# Reshaping a nanobody against anosmin-1

The starting design is a 126-residue nanobody, and the model cannot settle on where it sits on its target, a fibronectin type-III domain of human anosmin-1. All structures and outcomes here come from computation, not from binding measurements.

Target: PTRPLEVGAPFYQDGQLQVKVYWKKTEDPTVNRYHVRWFPEACAHNRTTGSEASSGMTHENYIILQDLSFSCKYKVTVQPIRPKSHSKAEAVFFTTPPC

Starting nanobody: QVQLQESGGGLVAAGGSLRLSCAASGNIRGLNYMGWYRQAPGKERELVASILGGVNIEYADSVKGRFTISRDNAKNTVYLAMASLKPEDTAVYYCAADRMVLTDNLSLINFPPLYWGQGTQVTVSS

Computed backbone of the complex, before any changes:
């Protein structure tokens, strides 16, 4: 598992806020993809309860997160996927700018 | 939170049919992945069928041609029509769901959904 996840600066594209998260691919050849999950832990002005996690799957060493709210602290987890077992997920946080 | 409620399990003779239903409630906005998994005694849980976005459907090889997954988006309910049932189909069937926003067109067989139902027993007698 890659220890540090890296997060790029938030940017706008296609009318929505986006964030790139990236990591080094594992050395384990049985890993064939990554399961990424992100959700807002806290938001400044939109205090909707019942935060929903969003998911993505990729075979790349990065993902561009979409479906992001402004002024929120997000937790992102990245889990390498193997056919026979589950790997430990790594986590990183980022905060989205105000609208 | 999302709650998943399965129904439709039971005992059926080999060659018979059953239809499972799973209704999702709670924070269901964007809940676009739904699927059926099963676990036989002493076996690992396995994907049976899944539907993403109402149109992207995947089946386990062992059930292709016999099982059909469908979804009523208005009711956020997923169904599994099971036909030509065999004793090997005996298992606890679980409904699962997730909010899958991004994929690069990969098979979701090992995808670990976030939400799970309690399970419903299907028993096929020989």
């Amino acid at each position: 598992p890659t220890r540090p996840l890296e997060v790029g600066a938030p940017f706008y594209q296609d009318g929505q806020l986006q964030v790139k998260v990236y990591w080094k691919k594992t050395e384990d050849p049985t890993v064939n993809r990554y399961h990424v999950r992100w959700f807002p832990e806290a938001c400044a002005h939109n205090r909707t309860t019942g935060s929903e996690a969003s998911s993505g799957m990729t075979h790349e060493n990065y993902i561009i997160l979409q479906d992001l709210s402004f002024s929120c602290k997000y937790k992102v987890t990245v889990q390498p996927i193997r056919p026979k077992s589950h790997s430990k997920a790594e986590a990183v946080f980022f905060t989205t700018p105000p609208c | 939170q999302v709650q998943l409620q399965e129904s439709g399990g039971g005992l059926v003779a080999a060659g018979g049919s059953l239809r499972l239903s799973c209704a999702a409630s709670g924070n269901i906005r964007g809940l676009n992945y739904m699927g059926w998994y099963r676990q036989a005694p002493g076996k690992e849980r396995e994907l049976v069928a899944s539907i993403l976005g109402g149109v992207n459907i995947e089946y386990a090889d062992s059930v292709k041609g016999r099982f059909t997954i469908s979804r009523d988006n208005a009711k956020n309910t997923v169904y599994l029509a099971m036909a030509s049932l065999k004793p090997e189909d005996t298992a606890v069937y679980y409904c699962a769901a997730d909010r899958m926003v991004l994929t690069d067109n990969l098979s979701l067989i090992n995808f670990p959904p976030l939400y799970w139902g309690q399970g419903t027993q299907v028993t096929v007698s020989s």

Numbering runs sequentially along each chain. Each variant is compared with the reference, the best design so far. Substitutions are in the nanobody's CDR3 loop unless noted.

## Thr103Met

What happens when Thr103, with no known partner, becomes methionine? Predicted binding is about the same. The placement stays uncertain, and the starting design remains the reference.

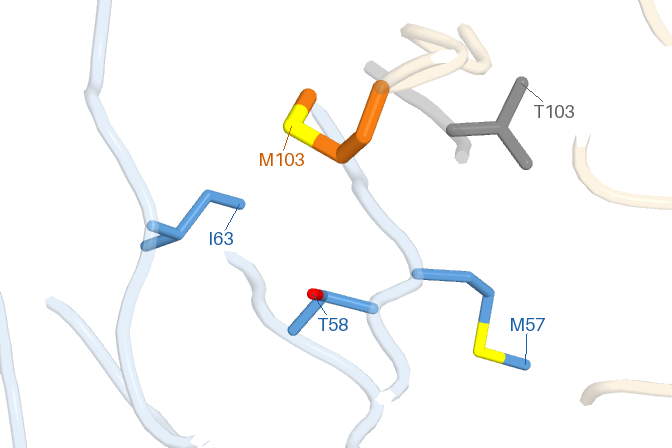
Thr103Met near target Met57, Thr58 and Ile63, with the old side chain gray, the new one orange and target residues blue. Here and below, any dashes link polar atoms that lie close in one sampled model; the text counts only contacts that most of the models share.

## Met100Ile, Leu106Tyr and Leu114Gln

How does replacing these hydrophobic residues, none with established contacts, play out? The variant is predicted to bind more weakly. It has no reliable position on the target to explain why.

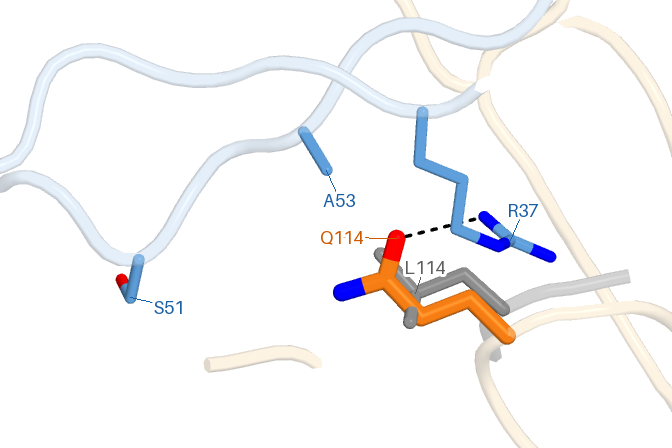
Leu114Gln near target Arg37, Ser51 and Ala53.

## Ser107Leu

What does leucine do in place of the small, polar Ser107, whose partners are also unknown? Weaker binding is predicted, again without trustworthy contacts to interpret.

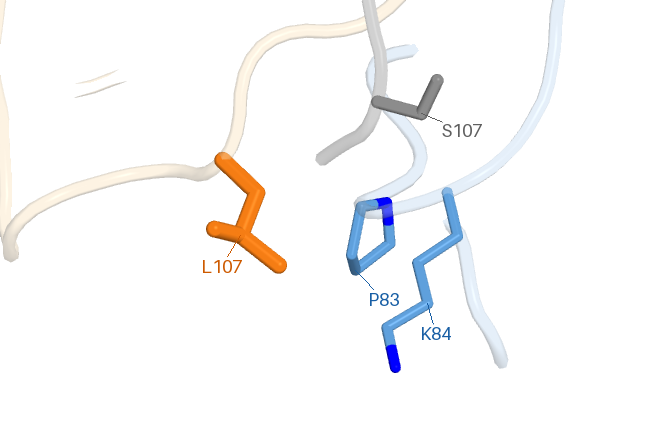
Ser107Leu near target Pro83 and Lys84, with the old binder laid onto the new pose.

## Asp98His

Does it matter if Asp98, likewise unplaced, trades its negative charge for a histidine ring? This variant is predicted to bind more weakly, and the complex remains unresolved.

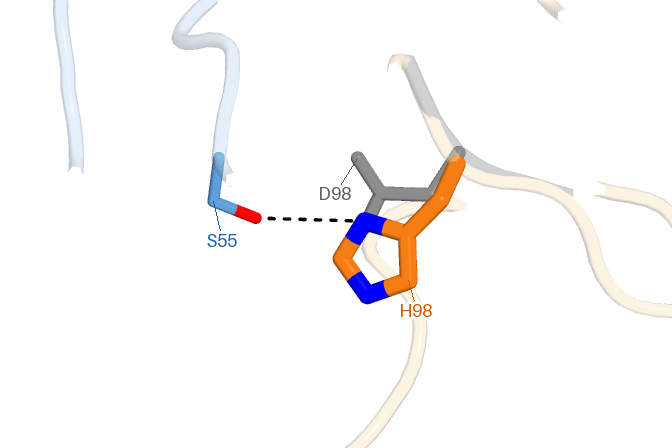
Asp98His near target Ser55, with the old binder laid onto the new pose.

## Val101Phe and Asn110Asp

What about an aromatic ring and an acid at two positions without defined contacts? The pair is predicted to bind more tightly and becomes the reference.

A definite interface appears. Phe101 rests against target Trp38, Ser54, Gln66 and Asp67, and its backbone hydrogen-bonds to that of Ser55. Asp110 forms a salt bridge with target Arg33. The ring plausibly anchors the loop, though either substitution could be responsible.

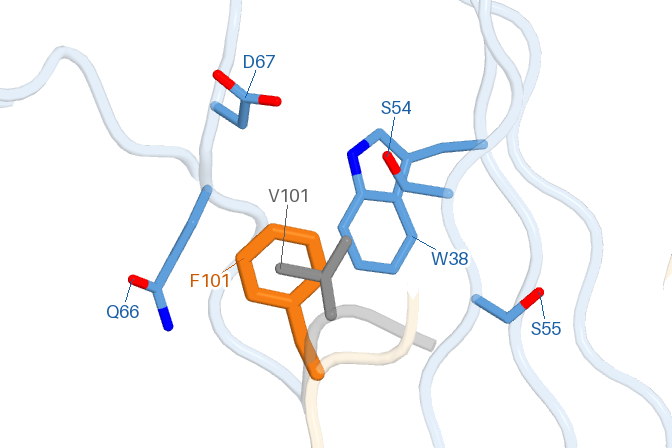
Val101Phe with target Trp38, Ser54, Ser55, Gln66 and Asp67.

## Thr103Leu

Thr103 hydrogen-bonds to the backbone of target Met57 and contacts Ile63, so how does leucine compare? It is predicted to bind more weakly.

Leu103 keeps only the Ile63 contact. Nanobody Tyr115 gains a hydrogen bond to the target's Ser51 backbone, while Phe101 loses Gln66. In this setting, leucine seems to offer too little in exchange for the hydroxyl.

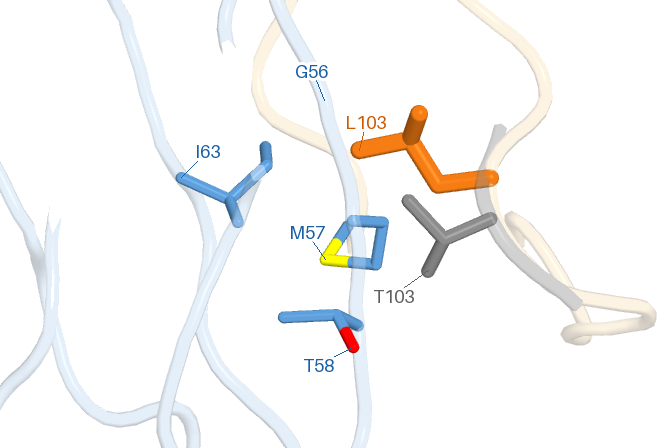
Thr103Leu with target Gly56, Met57, Thr58 and Ile63.

## Leu106Thr, Ser107Tyr and Tyr115Phe

Leu106 lies against target Met57 and Thr58, Ser107's backbone hydrogen-bonds to Arg33, and Tyr115 grazes Glu52 and Ala53. What if all three change? Predicted binding is much weaker, and the placement becomes uncertain. A smaller, more polar residue at 106 may cover Met57 poorly, but its effect is not isolated.

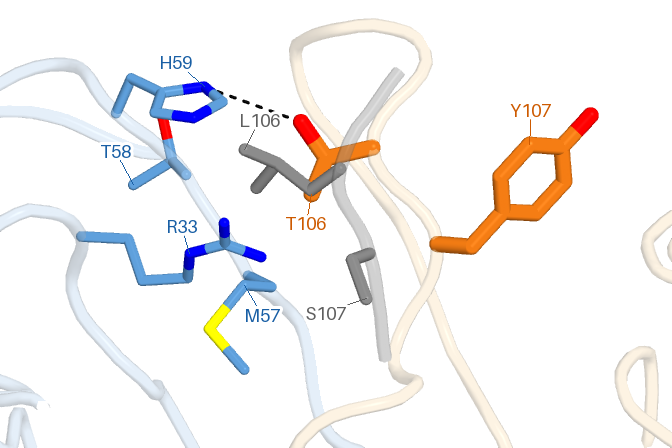
Leu106Thr and Ser107Tyr with target Arg33, Met57, Thr58 and His59.

## Met100Leu

Met100 sits against target Ser55 and Gly56; does leucine behave differently? Tighter binding is predicted, making this the reference.

Leu100 touches the same residues, but nanobody Arg99 now contacts target Ser54, and Phe101 adds a backbone hydrogen bond with Met57. The less flexible side chain may help seat the loop along this target strand.

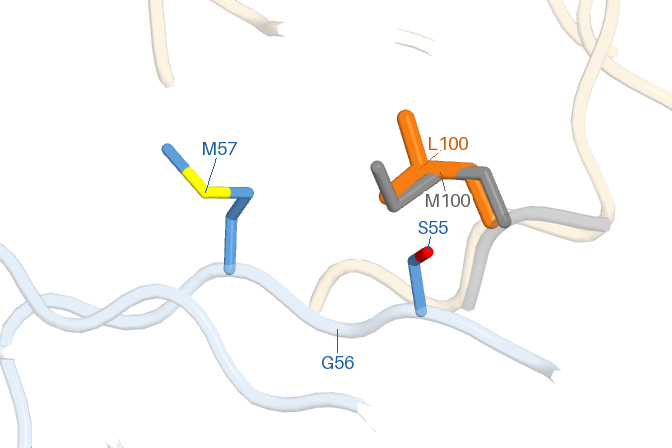
Met100Leu with target Ser55, Gly56 and Met57.

## Leu100Phe, Asp104Ser and Asp110Asn

Leu100 covers target Ser55 and Gly56. Asp104 hydrogen-bonds to His59 but lies near the like-charged Glu60, and Asp110 no longer has a consistent partner. What follows from adding a ring and removing both acids? The variant is predicted to bind far more weakly, with no dependable placement. Phenylalanine may be too bulky against the strand, although the other substitutions could contribute.

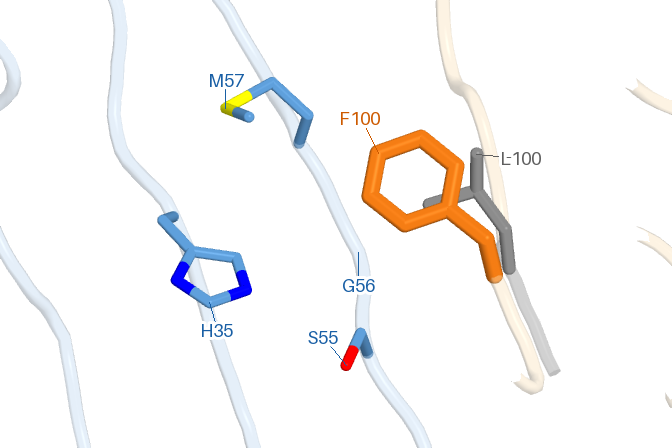
Leu100Phe with target His35, Ser55, Gly56 and Met57.

## Asp98Gly, Asp104Glu and Tyr115Phe

Asp98 forms a salt bridge with target Arg37 and a hydrogen bond with Ser55, Asp104 bonds to His59, and Tyr115 skims Glu52 and Ala53. How do their replacements fare? Much weaker binding is predicted.

Gly98 holds nothing, Glu104 still contacts His59 and stays near Glu60, and Phe115 meets Ser51. Hydrogen bonds from nanobody Phe101 to target Met57 and Thr103 to Thr58 also disappear. Losing Asp98's charge pairing is a likely contributor.

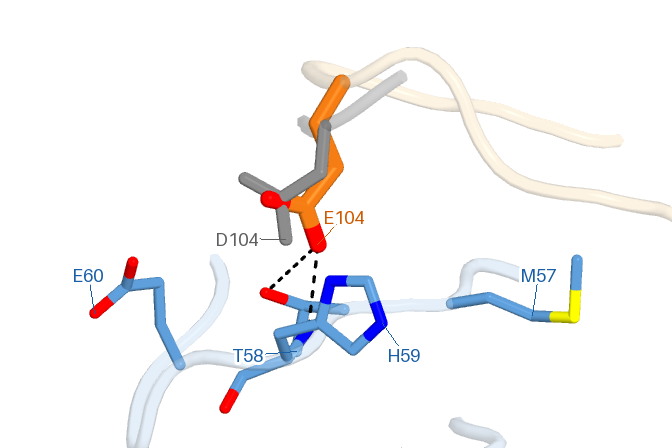
Asp104Glu with target Met57, Thr58, His59 and Glu60.

## Thr103Pro and Ser107Lys

Thr103 now hydrogen-bonds to target Thr58, and Ser107's backbone to Arg33. What do proline and lysine bring? Together they are predicted to bind more weakly.

Pro103 only brushes Met57, and Lys107 finds no lasting partner. The Asp98 salt bridge, Leu100's contact with Gly56 and an Asp104 bond to His59 are lost too, suggesting that the loop is disturbed more widely.

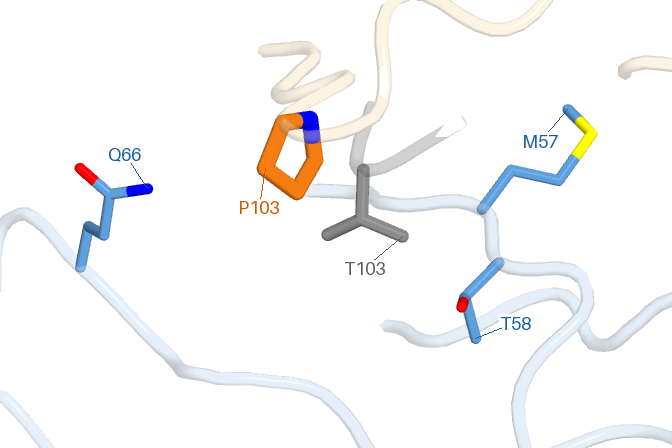
Thr103Pro with target Met57, Thr58 and Gln66.

## Phe101Ser and Leu102Ser

Phe101 contacts target Trp38, Ser54 and Gln66, while Leu102 leans on Met57. What if both become serine? Predicted binding weakens sharply, and the model can no longer place the nanobody reliably. Serine could still make Phe101's backbone bonds, so lost hydrophobic surface is the likelier cause.

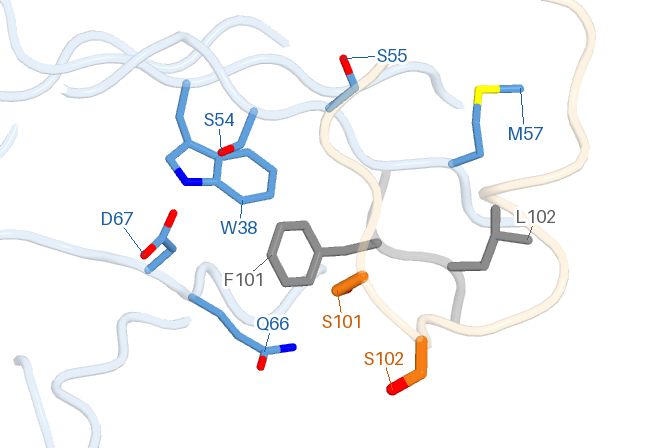
Phe101Ser and Leu102Ser with target Trp38, Ser54, Ser55, Met57, Gln66 and Asp67, the variant laid onto the earlier pose.

## Arg99Phe and Leu106Glu

Arg99 lies along target Glu52 and Ser54 and hydrogen-bonds to the backbones of Ala53 and Ser55. Leu106 covers Met57, Thr58 and His59. How do a ring and an acid compare? The variant is predicted to bind much more weakly, without a settled position. Phenylalanine lacks arginine's side-chain hydrogen-bond donors, and glutamate probably suits the methionine surface poorly.

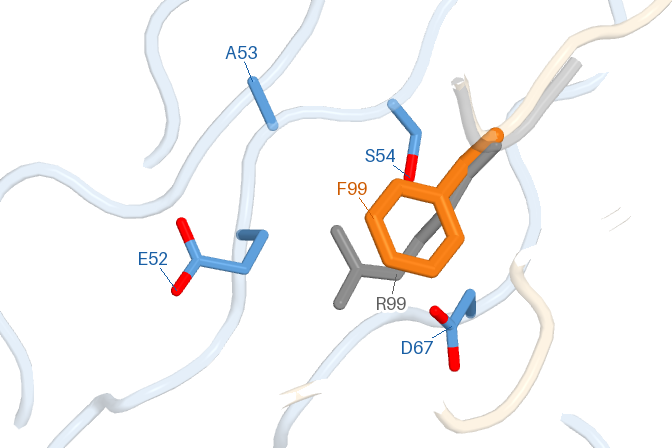
Arg99Phe with target Glu52, Ala53, Ser54 and Asp67, the variant laid onto the earlier pose.

## Arg99His and Asp104Gln

What if polar residues replace Arg99, along target Glu52 to Ser55, and Asp104, at His59? Far weaker binding is predicted, and the placement is again uncertain. Histidine may lack the reach and charge that suit arginine to this acidic neighborhood, though Gln104 could share the blame.

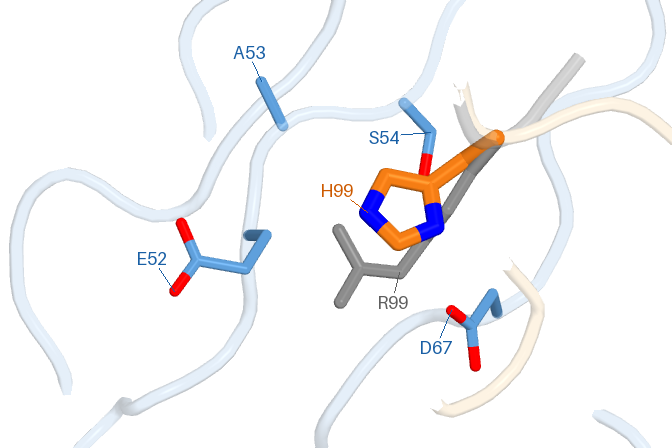
Arg99His with target Glu52, Ala53, Ser54 and Asp67, the variant laid onto the earlier pose.

## Arg99Ile, Ser107Asp and Tyr115Gly

Arg99 and Tyr115 both meet target Glu52 and Ala53, and Ser107 bonds to Arg33. What does this combination do? It is predicted to bind more weakly. The nanobody sits differently, with none of the new residues in sustained contact, which again hints that Arg99 helps position the loop.

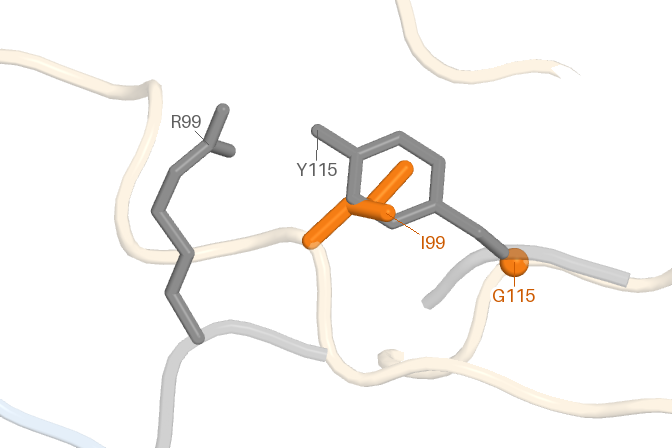
Arg99Ile and Tyr115Gly, with the old binder laid onto the new pose and no target residue close enough to draw.

## Asn56Lys, Thr103Leu and Leu106Ile

Asn56, in CDR2, has no regular partner, Thr103 bonds to target Thr58, and Leu106 spans Met57 to His59. What happens when they change together? The variant is predicted to bind more tightly and takes over as the reference.

Lys56 stays unengaged. Leu103 contacts target Thr58, Glu60 and Tyr62, and Ile106 extends its coverage to Arg33. Nanobody Arg29 in CDR1 gains a salt bridge with Glu52, while Asp104 loses a bond to His59. Thr103Leu was unfavorable alone in an earlier reference, so either its new surroundings suit it or the other substitutions outweigh its cost.

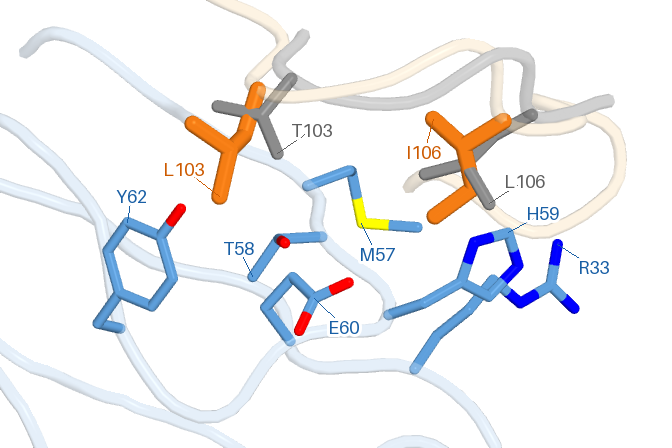
Leu106Ile and Thr103Leu with target Arg33, Met57, Thr58, His59, Glu60 and Tyr62.

## Asp104Gly, Phe111Thr and Pro112Arg

Asp104 remains near target Glu60, Phe111 contacts His35, Ser55 and Met57, and Pro112 touches His35 while its backbone bonds to Arg37. How does replacing them turn out? Tighter binding is predicted, and these substitutions are kept.

Arg112 preserves proline's contacts and adds hydrogen bonds to target Gln79 and His86. Gly104 has no stable contact, and Thr111 only skims Met57. Nanobody Leu100 now reaches Met57 and Leu103 pairs with its backbone, though Ile106 loses Arg33. The new bonds and relief of charge repulsion may both help, but earlier variants removing the charge at 104 fared badly, and no substitution is isolated here.

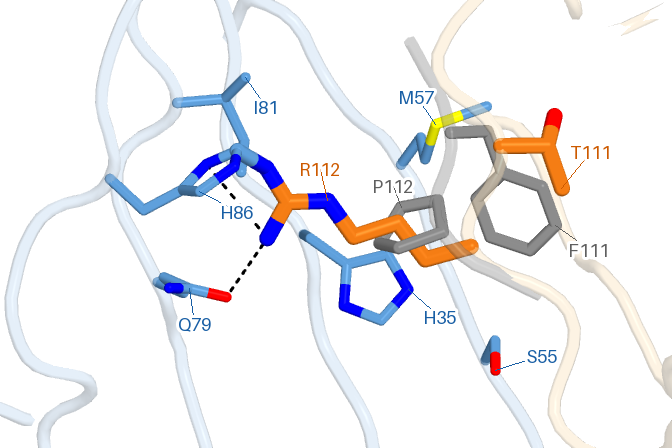
Pro112Arg and Phe111Thr with target His35, Ser55, Met57, Gln79, Ile81 and His86.

## The resulting design

This last variant is the best overall, with a confidently modelled interface and much tighter predicted binding than the start. It carries Asn56Lys, Met100Leu, Val101Phe, Thr103Leu, Asp104Gly, Leu106Ile, Asn110Asp, Phe111Thr and Pro112Arg.

Final nanobody: QVQLQESGGGLVAAGGSLRLSCAASGNIRGLNYMGWYRQAPGKERELVASILGGVKIEYADSVKGRFTISRDNAKNTVYLAMASLKPEDTAVYYCAADRLFLLGNISLIDTRPLYWGQGTQVTVSS

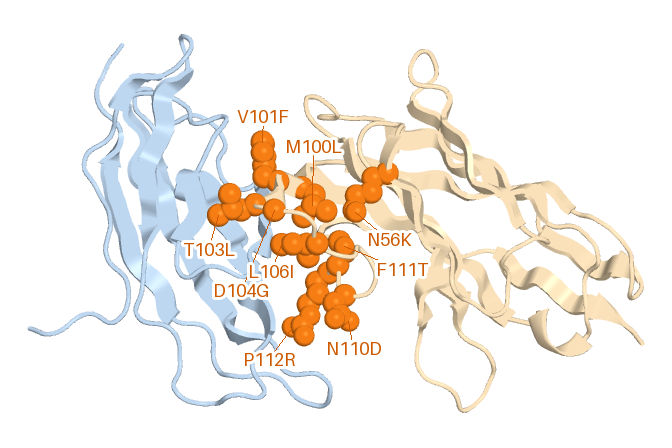
The final complex, with the target pale blue, the binder pale orange and side chains that differ from the start as orange spheres.

## What the target wants

The predictions favor a CDR3 that runs along the target's Ser54 to Thr58 strand, with nanobody positions 99, 101 and 103 pairing backbone to backbone with Ser55 and Met57. They favor an aromatic ring at 101 against target Trp38, leucine at 100, and aliphatic side chains at 102 and 106 around Met57. Leucine at 103 depends on context.

Polar contacts surround this core: nanobody Asp98 with target Arg37, Arg99 beside Glu52, Arg112 with Gln79 and His86, and Arg29 with Glu52 and Asp67.

The predictions argue against replacing Asp98 or Arg99, or putting a ring at 100, small polar residues at 101 and 102, proline at 103, or threonine or glutamate at 106. Most of these were tried only in combination, so each warning is provisional.